# Designing a Minibinder for the Leu74 Face of Dihydroxyacetone Kinase

Leu74 is the residue to watch on this target. It sits at the center of the site, offering a greasy side chain to some binder residues and its backbone to others. The target is a dihydroxyacetone kinase from an unclassified Opitutaceae bacterium, an enzyme that phosphorylates dihydroxyacetone; the sequence may be one domain of it. Around Leu74 lie the oily residues Ala67, Ile90, Leu94 and Leu121, a glycine-rich loop at Ile77 to Gly79, and a few charges: Lys71, Asp76, Arg97 and Asp123.

Target sequence: MTTTLTLPAGRDLILALVDTIETNKAYLSEVDGAIGDGDHGVNMAKGFQLVKTRLGDREPTVPEALALIGKTLLTDIGGSMGPIYGTFFIQMSLASRDKDLADPQTLAAMLAGAMTGVSGLGDAKVGDKTIIDTLAPAEAAYREAIAAGATIPDALARMTEAADRGRDSTKDLVAKLGRAARLGERSRGVLDAGATSCALILKTLARAFGANP

The binder is a 68-residue minibinder that meets this face with helix 1 and helix 4.

Starting design: SEVEELKKVLDNLRSAGMTEEEYEKIMKYLEDAEEDDEDIDEEEFLKLLKKVPPKYVKFFKAILEIMN

Modelled complex:
């Protein structure tokens, strides 16, 4: 009964992510503005609006939806978050192709692919004040929960709790990479914008795949 | 076109840490392919993969699969 994921419509997945980013646009730019350019939320919203425009009236599969998001963000969002989130969604799409999307191991493979792909773009490790500080613990929590036989609601809850803790942990970190690194200790005391947006995205995915019939 | 999309990807990778030397090497290949005014087929993309630094090979392979 609770051993399978929900299979969202690809259109609904896109629209949920668009809504998440639009709702949090100002917040993400505010977080980014403390130690960055202040445009993370604006850039993400621009990218997801373009995804929505390109979606039009289509009814994509989930892998096709993830590919549309990934390709759009990769080519049409400036700055480092375009390649990072583009890769995130492209790797999720590739891991989901030809898989049973109701199988919780499919989401585990999708998260692992996103983690490997994003970390492969640079040298970021947990503790460096980046998206990795959210994505890494969230991926591990979901994978470990499924391996331990947790129910789907419990595995998704553990994933989102780990994402929130990872995001929150960035407040006390000193940035080691990117533009914020030049601030040194002055980067401490605020959240990382990428870690914050990642937690929002992972929670949206959890709702989409965790909605029970 | 696929070449124009790959050039945008490459520009964004520079923002994500690709060195100028890596960027220029790959961009030159894409500009040469653009002179033929054709999308890059799988054979040409495999040639591109031989020119990219090893750390980006998986990334570019993923792009090829998504474009198909």

All structures and effects here are calculated from models, not measured at the bench, so whether any design really binds is unknown.

## Helix 4 beside Ile90 and Leu94

The first variant combines E5Q, K55L, F59T and I66E. In the starting design, Ile66 nestles among the target's Ala67, Lys71, Ile90 and Leu94, while Phe59 covers Leu74 and Leu121. Glu5 and Lys55 only graze Thr75 and Gly120. The affinity call for this variant is sharply down, a prediction that leaves the starting design as the current lead. The model finds no reliable placement, so there are no new contacts to read. A likely factor is Glu66, whose charge suits an oily pocket poorly, though four mutations share the result.

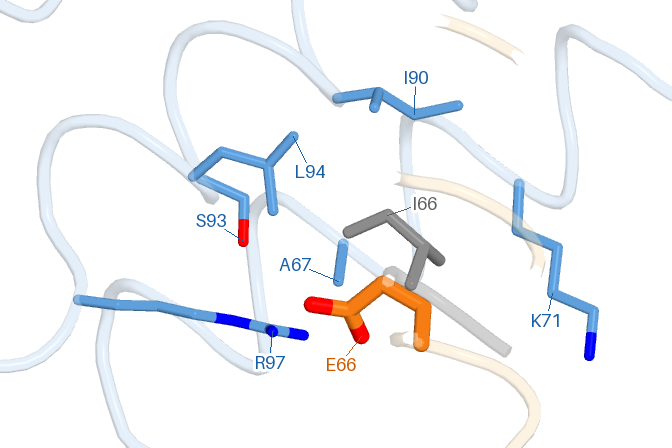
Close-up of I66E, laid onto the earlier design's pose, with target residues Ala67, Lys71, Ile90 and Leu94. Here and below, any dashes link polar atoms that lie close in one sampled model; the description keeps to bonds found in a majority of the models.

## Helix 1 along Thr75 and Pro83

The next variant carries E5F and A16F, both on helix 1. Glu5 lightly touches Thr75, and Ala16 makes a small contact with Ser80 and Pro83. One would expect this variant to bind the target more tightly than the current lead, and it becomes the new lead. Phe5 now lies against Lys71 and Thr75, and Phe16 extends to Ile84 and Leu121, while Ser15 gives up Gly79. The larger aromatic surfaces probably help, but the pair is not separated.

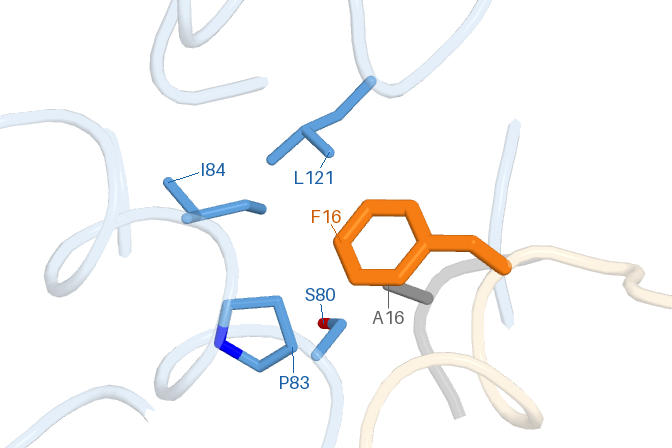
Close-up of A16F, with target residues Ser80, Pro83, Ile84 and Leu121.

Now L13D, K55A, A62L and I66L arrive together. In the current lead, Leu13 brushes Leu121, Lys55 brushes Gly120, and Ala62 skims Ile90, Gln91 and Leu94; Ile66 still fills its pocket. Once these mutations are made, the predicted interaction with the target is severely undermined, and the lead stands. No trustworthy pose emerges. Asp13 would put a charge near oily Leu121, one plausible cause among four changes.

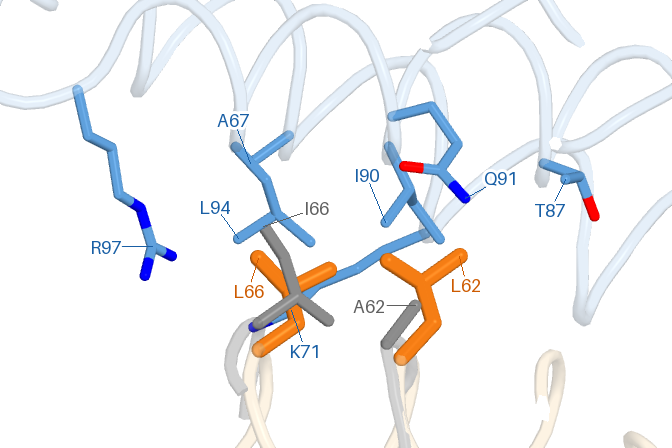
Close-up of I66L and A62L, with target residues Ala67, Lys71, Ile90, Gln91 and Leu94.

## The Ile77 to Gly79 loop

N12R is a single mutation on helix 1. Asn12 hydrogen-bonds through its side chain to the backbone of Leu74 and rests against Pro83. With N12R, the binder's predicted hold on the target tightens, and Arg12 joins the current lead. Its side chain hydrogen-bonds to the backbone of Leu74, Ile77 and Gly79 and keeps the Pro83 contact. The longer, polar side chain likely finds more backbone partners.

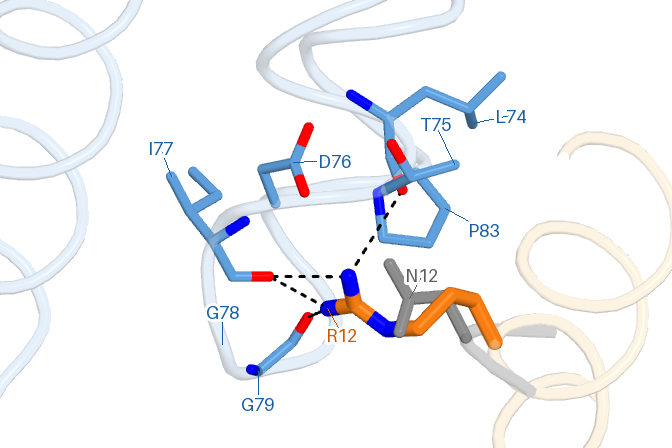
Close-up of N12R, with target residues Leu74, Ile77, Gly79 and Pro83.

## Phe16, Gln91 and the Leu94 pocket

The next variant pairs F16L on helix 1 with A62I on helix 4. Phe16 spans Ser80, Pro83, Ile84 and Leu121; Ala62 merely skims Ile90, Gln91 and Leu94. According to the prediction, this variant binds the target far worse than the current lead, which is kept. Leu16 holds only Pro83, Ile62 settles on Gln91, and Ile63 loses Leu74. The smaller, non-aromatic Leu16 covers less of the target, which may explain much of the drop, though A62I is not ruled out.

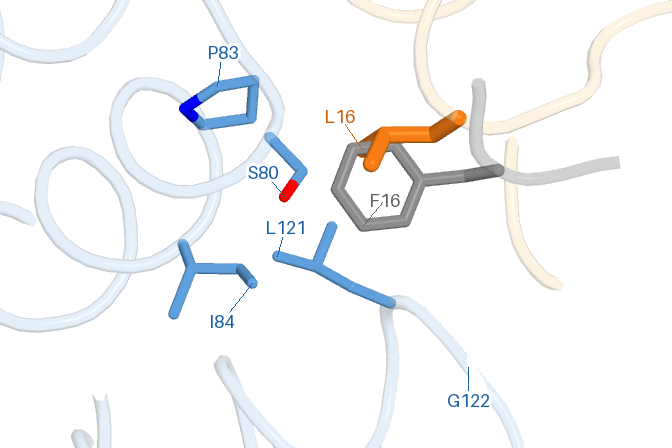
Close-up of F16L, with target residues Ser80, Pro83, Ile84 and Leu121.

Four mutations follow: S15A, A62I, E65K and I66F. Ser15 barely meets Ser80, Ala62 skims its three neighbors, Glu65 lies against Leu94, and Ile66 occupies the pocket of Ala67, Lys71, Ile90 and Leu94. The predicted change in binding is an increase, and all four mutations enter the current lead. Phe66 keeps the whole pocket, and its backbone hydrogen-bonds to Arg97. Ile62 reaches Gln91, Lys65 stays on Leu94, and Ala15 touches nothing steadily. Phe59 and Ile63 lose Leu74. The aromatic bulk of Phe66 may outweigh those losses, but no single mutation can be credited.

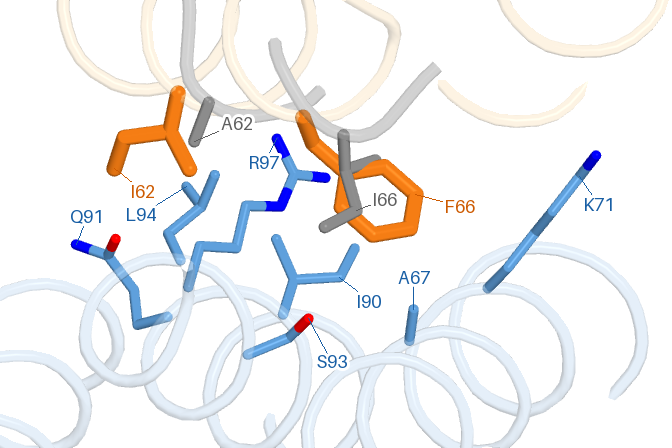
Close-up of I66F and A62I, with target residues Ala67, Lys71, Ile90, Gln91, Leu94 and Arg97.

## Thr75 and Asp76

Here K8I on helix 1 comes with M18L, I40M and Y56F. Lys8 lies on Thr75 and forms a salt bridge with Asp76; the other three residues have no steady contact with the target. The affinity call is up in the prediction, so this variant becomes the current lead. Ile8 keeps Thr75 but gives up the Asp76 salt bridge, and Lys55 loses one with Asp123. Arg12 regains a hydrogen bond to the Leu74 backbone. These contacts do not clearly explain the gain.

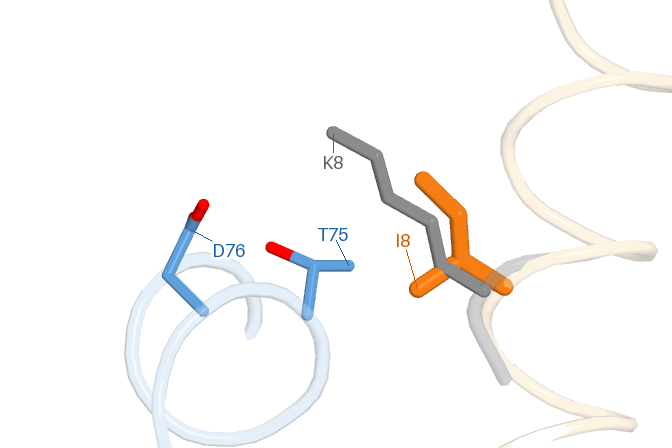
Close-up of K8I, with target residues Thr75 and Asp76.

## Loops and the outer side of the helices

D37G changes a loop residue that has no steady contact with the target. One would expect this variant to bind the target about as tightly as the current lead, so the lead remains unchanged. Gly37 makes no contact either, which fits a position away from the interface.

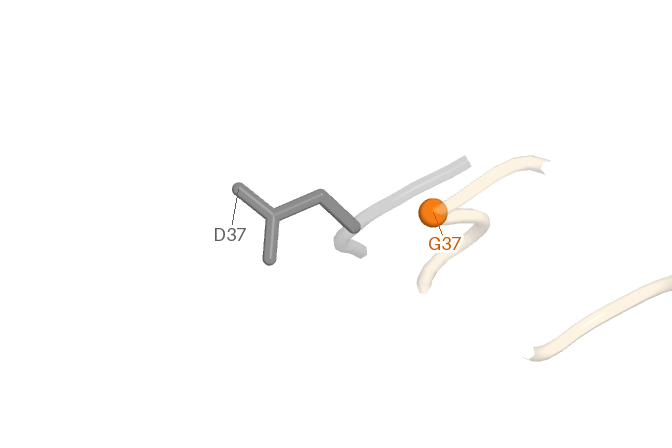
Close-up of D37G, where no target residue is close enough to be drawn.

The next variant holds A33L, V52T, I62A and N68Q. Ala33 and Val52 do not touch the target, Ile62 lies on Gln91, and Asn68 grazes Arg97. Once these mutations are made, the predicted interaction is strengthened, and the variant becomes the current lead. Ala62 now only skims Gln91 and Leu94, and Gln68 still grazes Arg97. Lys55, itself unmutated, forms a salt bridge with Asp123 and hydrogen-bonds through its side chain to the Leu121 backbone. Those polar links may account for the gain, whichever mutation lets them form.

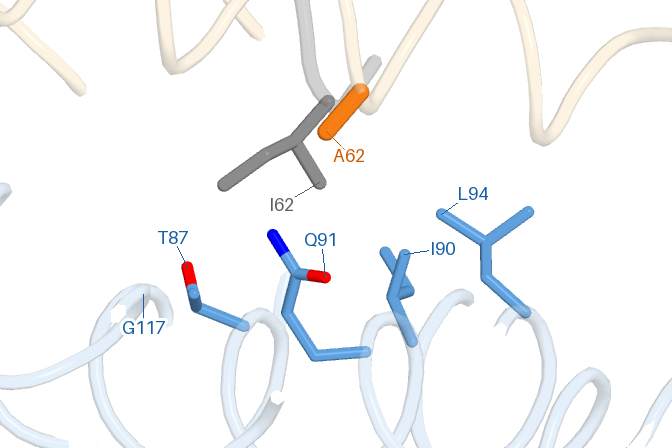
Close-up of I62A, with target residues Ile90, Gln91 and Leu94.

## Arg12 and the Leu74 backbone

R12I and F16L fall together on helix 1. Arg12 hydrogen-bonds to the backbone of Leu74 and Ile77 and rests on Pro83; Phe16 covers Ser80, Pro83, Ile84 and Leu121. With both changed, the binder's predicted hold loosens greatly, and the current lead stays. The model offers no dependable pose. Ile12 cannot make the side-chain hydrogen bonds of Arg12, a likely part of the loss alongside the smaller Leu16.

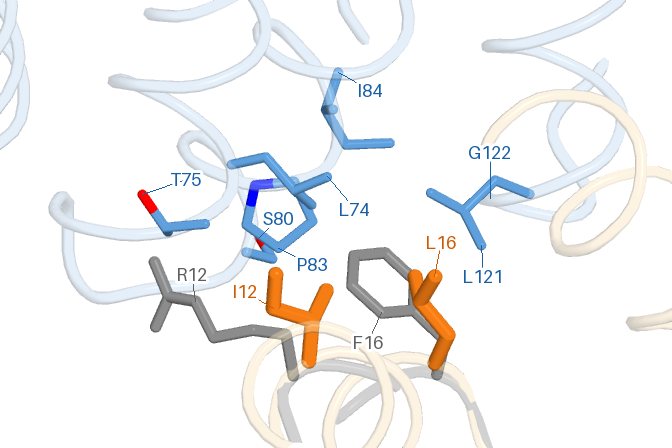
Close-up of R12I and F16L, laid onto the earlier design's pose, with target residues Leu74, Pro83, Ile84 and Leu121.

Next come R12F, I63V, F66Y and Q68L. Arg12 and Phe66 hold the contacts already described, Ile63 grazes Leu74 and Ile90, and Gln68 grazes Arg97. According to the prediction, this variant binds the target far worse than the current lead, which is retained. Its placement is too uncertain to interpret. Phe12 also lacks the hydrogen-bonding side chain of Arg12, but the four effects cannot be separated.

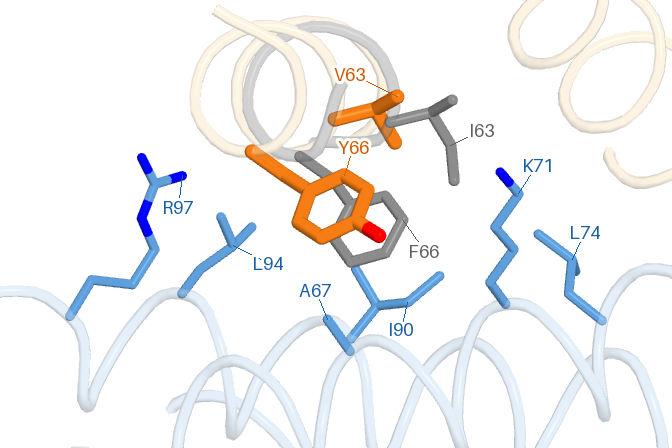
Close-up of F66Y and I63V, with target residues Ala67, Lys71, Leu74, Ile90, Leu94 and Arg97.

## Both helices, from Lys71 to Asp123

This variant joins F5S, V9K, K55H and K65L. Phe5 covers Lys71, Leu74 and Thr75, and Val9 sits on Leu74. Lys55 binds Asp123 and the Leu121 backbone, while Lys65 lies on Leu94, its backbone hydrogen-bonded to Arg97. The predicted change in binding is a large decrease, and the lead holds. No firm pose results. Small, polar Ser5 would give up the aromatic cover, one probable loss among several.

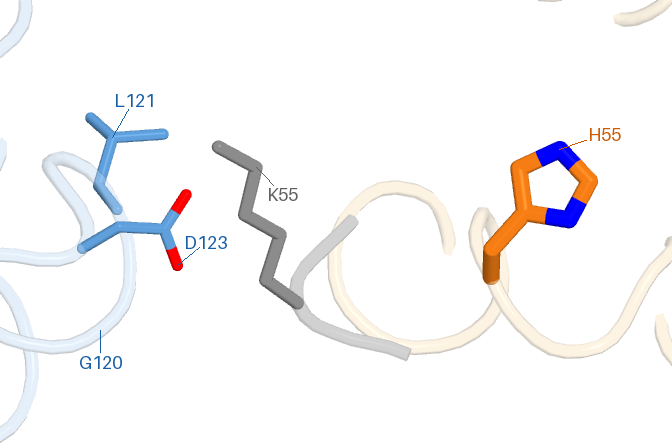
Close-up of K55H, laid onto the earlier design's pose, with target residues Gly120, Leu121 and Asp123.

F5M, I8K, R12P and F66Y come next, altering the contacts of Phe5, Arg12 and Phe66 as well as Ile8, which lies on Thr75. The affinity call is strongly down in the prediction, and the current lead is unchanged. Once more the model cannot place the binder with confidence. Proline tends to disrupt a helix, so Pro12 is a reasonable suspect, but not an isolated one.

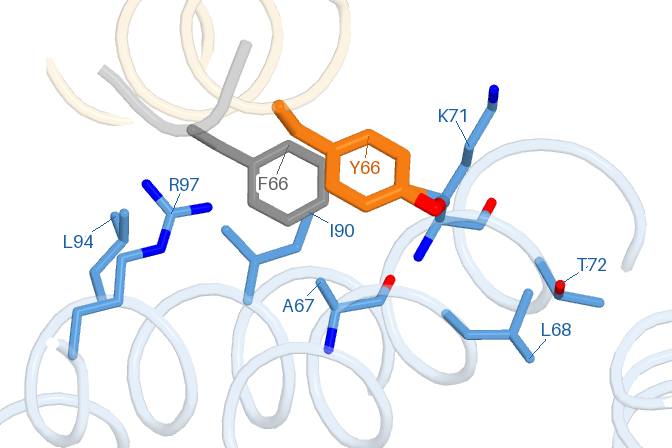
Close-up of F66Y, with target residues Ala67, Lys71, Ile90, Leu94 and Arg97.

Another set is E34D, A62P, K65E and F66V. Glu34 is clear of the target, Ala62 skims Gln91 and Leu94, and Lys65 and Phe66 both work around Leu94 and Arg97. One would expect this variant to bind the target much more weakly than the current lead, which stays in place. Val66 loses Leu94, and Lys55 keeps its salt bridge but drops its other contacts. Glu65 keeps its contacts, Pro62 gains Gln91, and Ile63 gains Leu74. The smaller Val66 probably fills the pocket less well, though the mutations are not separated.

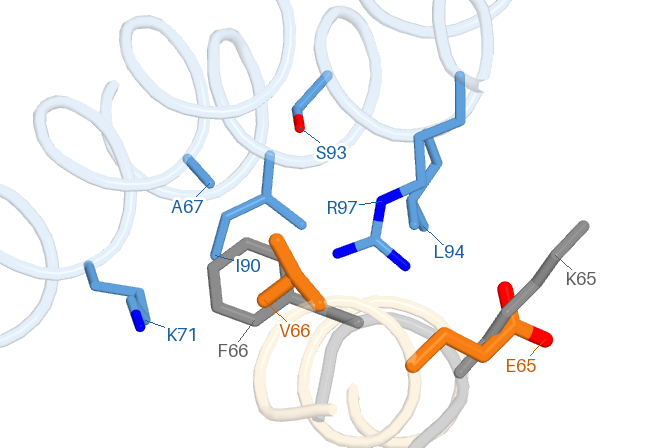
Close-up of F66V and K65E, with target residues Ala67, Lys71, Ile90, Leu94 and Arg97.

## Phe5 over Lys71 and Thr75

F5L stands alone, replacing the ring that covers Lys71, Leu74 and Thr75. Once F5L is made, the predicted interaction with the target is undermined, and Phe5 stays in the current lead. Leu5 only brushes Lys71 and Thr75, and Leu74 is lost. The smaller side chain, without a ring, likely covers too little.

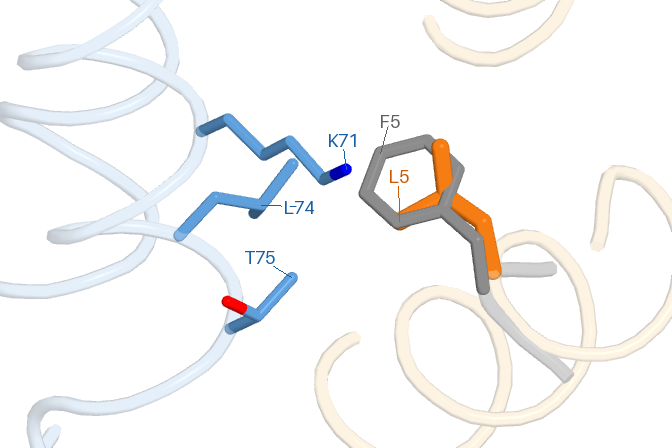
Close-up of F5L, with target residues Lys71, Leu74 and Thr75.

F5L also appears with F16A, F59Y and Q68A. Phe16 and Phe59 both reach Leu121, with Phe59 also on Leu74, and Gln68 grazes Arg97. With all four, the binder's predicted hold loosens drastically, and the lead is kept. No reliable pose remains. Losing aromatic surface at both 5 and 16 is a likely contributor.

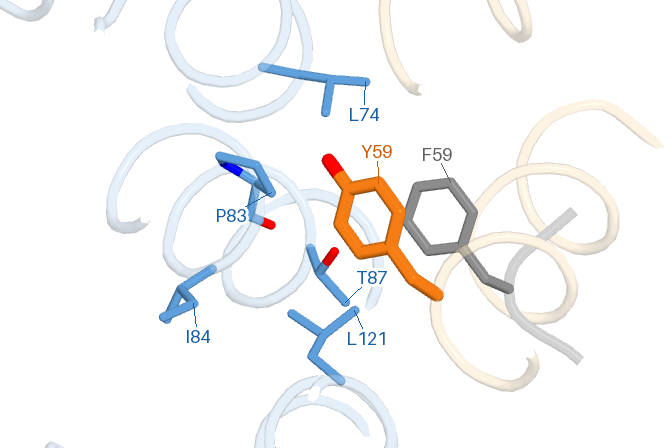
Close-up of F59Y, with target residues Leu74 and Leu121.

F5E puts an acid where Phe5 covers Lys71, Leu74 and Thr75. According to the prediction, the F5E variant binds the target worse than the current lead, which does not change. Glu5 forms a salt bridge with Lys71 but loses the packing, and the new charge pair apparently does not repay that.

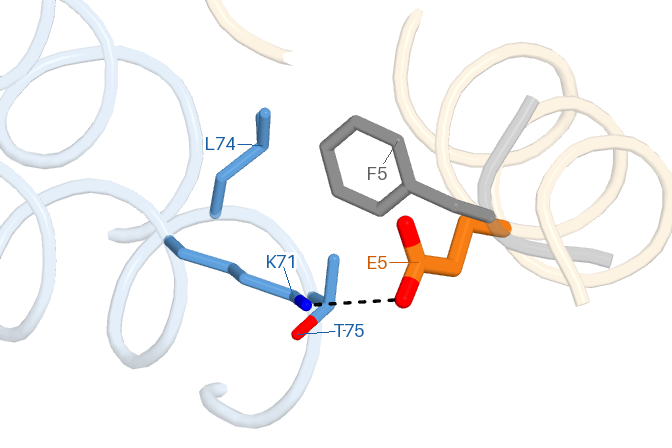
Close-up of F5E, with target residues Lys71, Leu74 and Thr75.

The best design overall is therefore the one carrying A33L, V52T, I62A and N68Q on top of the earlier gains, and it is predicted to bind far better than the starting design.

Final design: SEVEFLKIVLDRLRAFGLTEEEYEKIMKYLEDLEEDDEDMDEEEFLKLLKKTPPKFVKFFKAILKFMQ

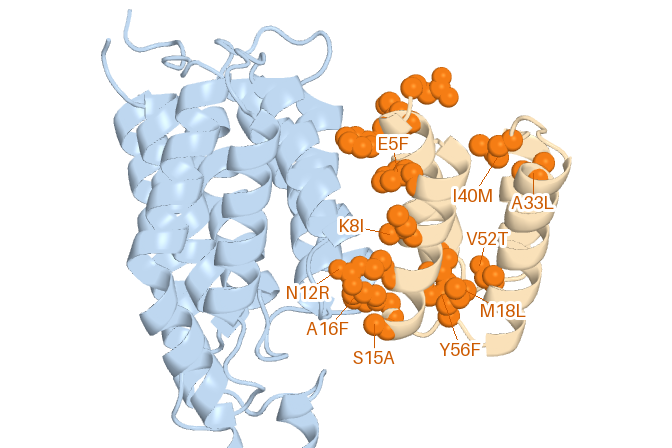
The whole final complex, with the target in pale blue, the binder in pale orange, and side chains that differ from the start as orange spheres.

## What this target wants from a binder

The predictions favor broad aromatic side chains on the oily surface. Position 5 is the clearest case: Phe outperforms both Leu and Glu when each is tested alone. Phe at 16 and 66 is also favored, while the smaller replacements at 16, and Val or Tyr at 66, appear only in losing combinations. Phe59 belongs with them, more tentatively.

Position 12 wants a long side chain that can hydrogen-bond to the target's backbone around Leu74 and Ile77. Arg beats Asn there on its own, and Ile, Phe and Pro all fall in losing sets. Lys55 suits Asp123, though its replacements were never tested alone. Position 62 remains unsettled, since both Ala and Ile occur in improved designs.

What to avoid, on this evidence, is trading aromatic cover for a charge or a smaller side chain, and placing acids against the oily pocket or proline within the contacting helices, though the last two warnings rest on combined mutations.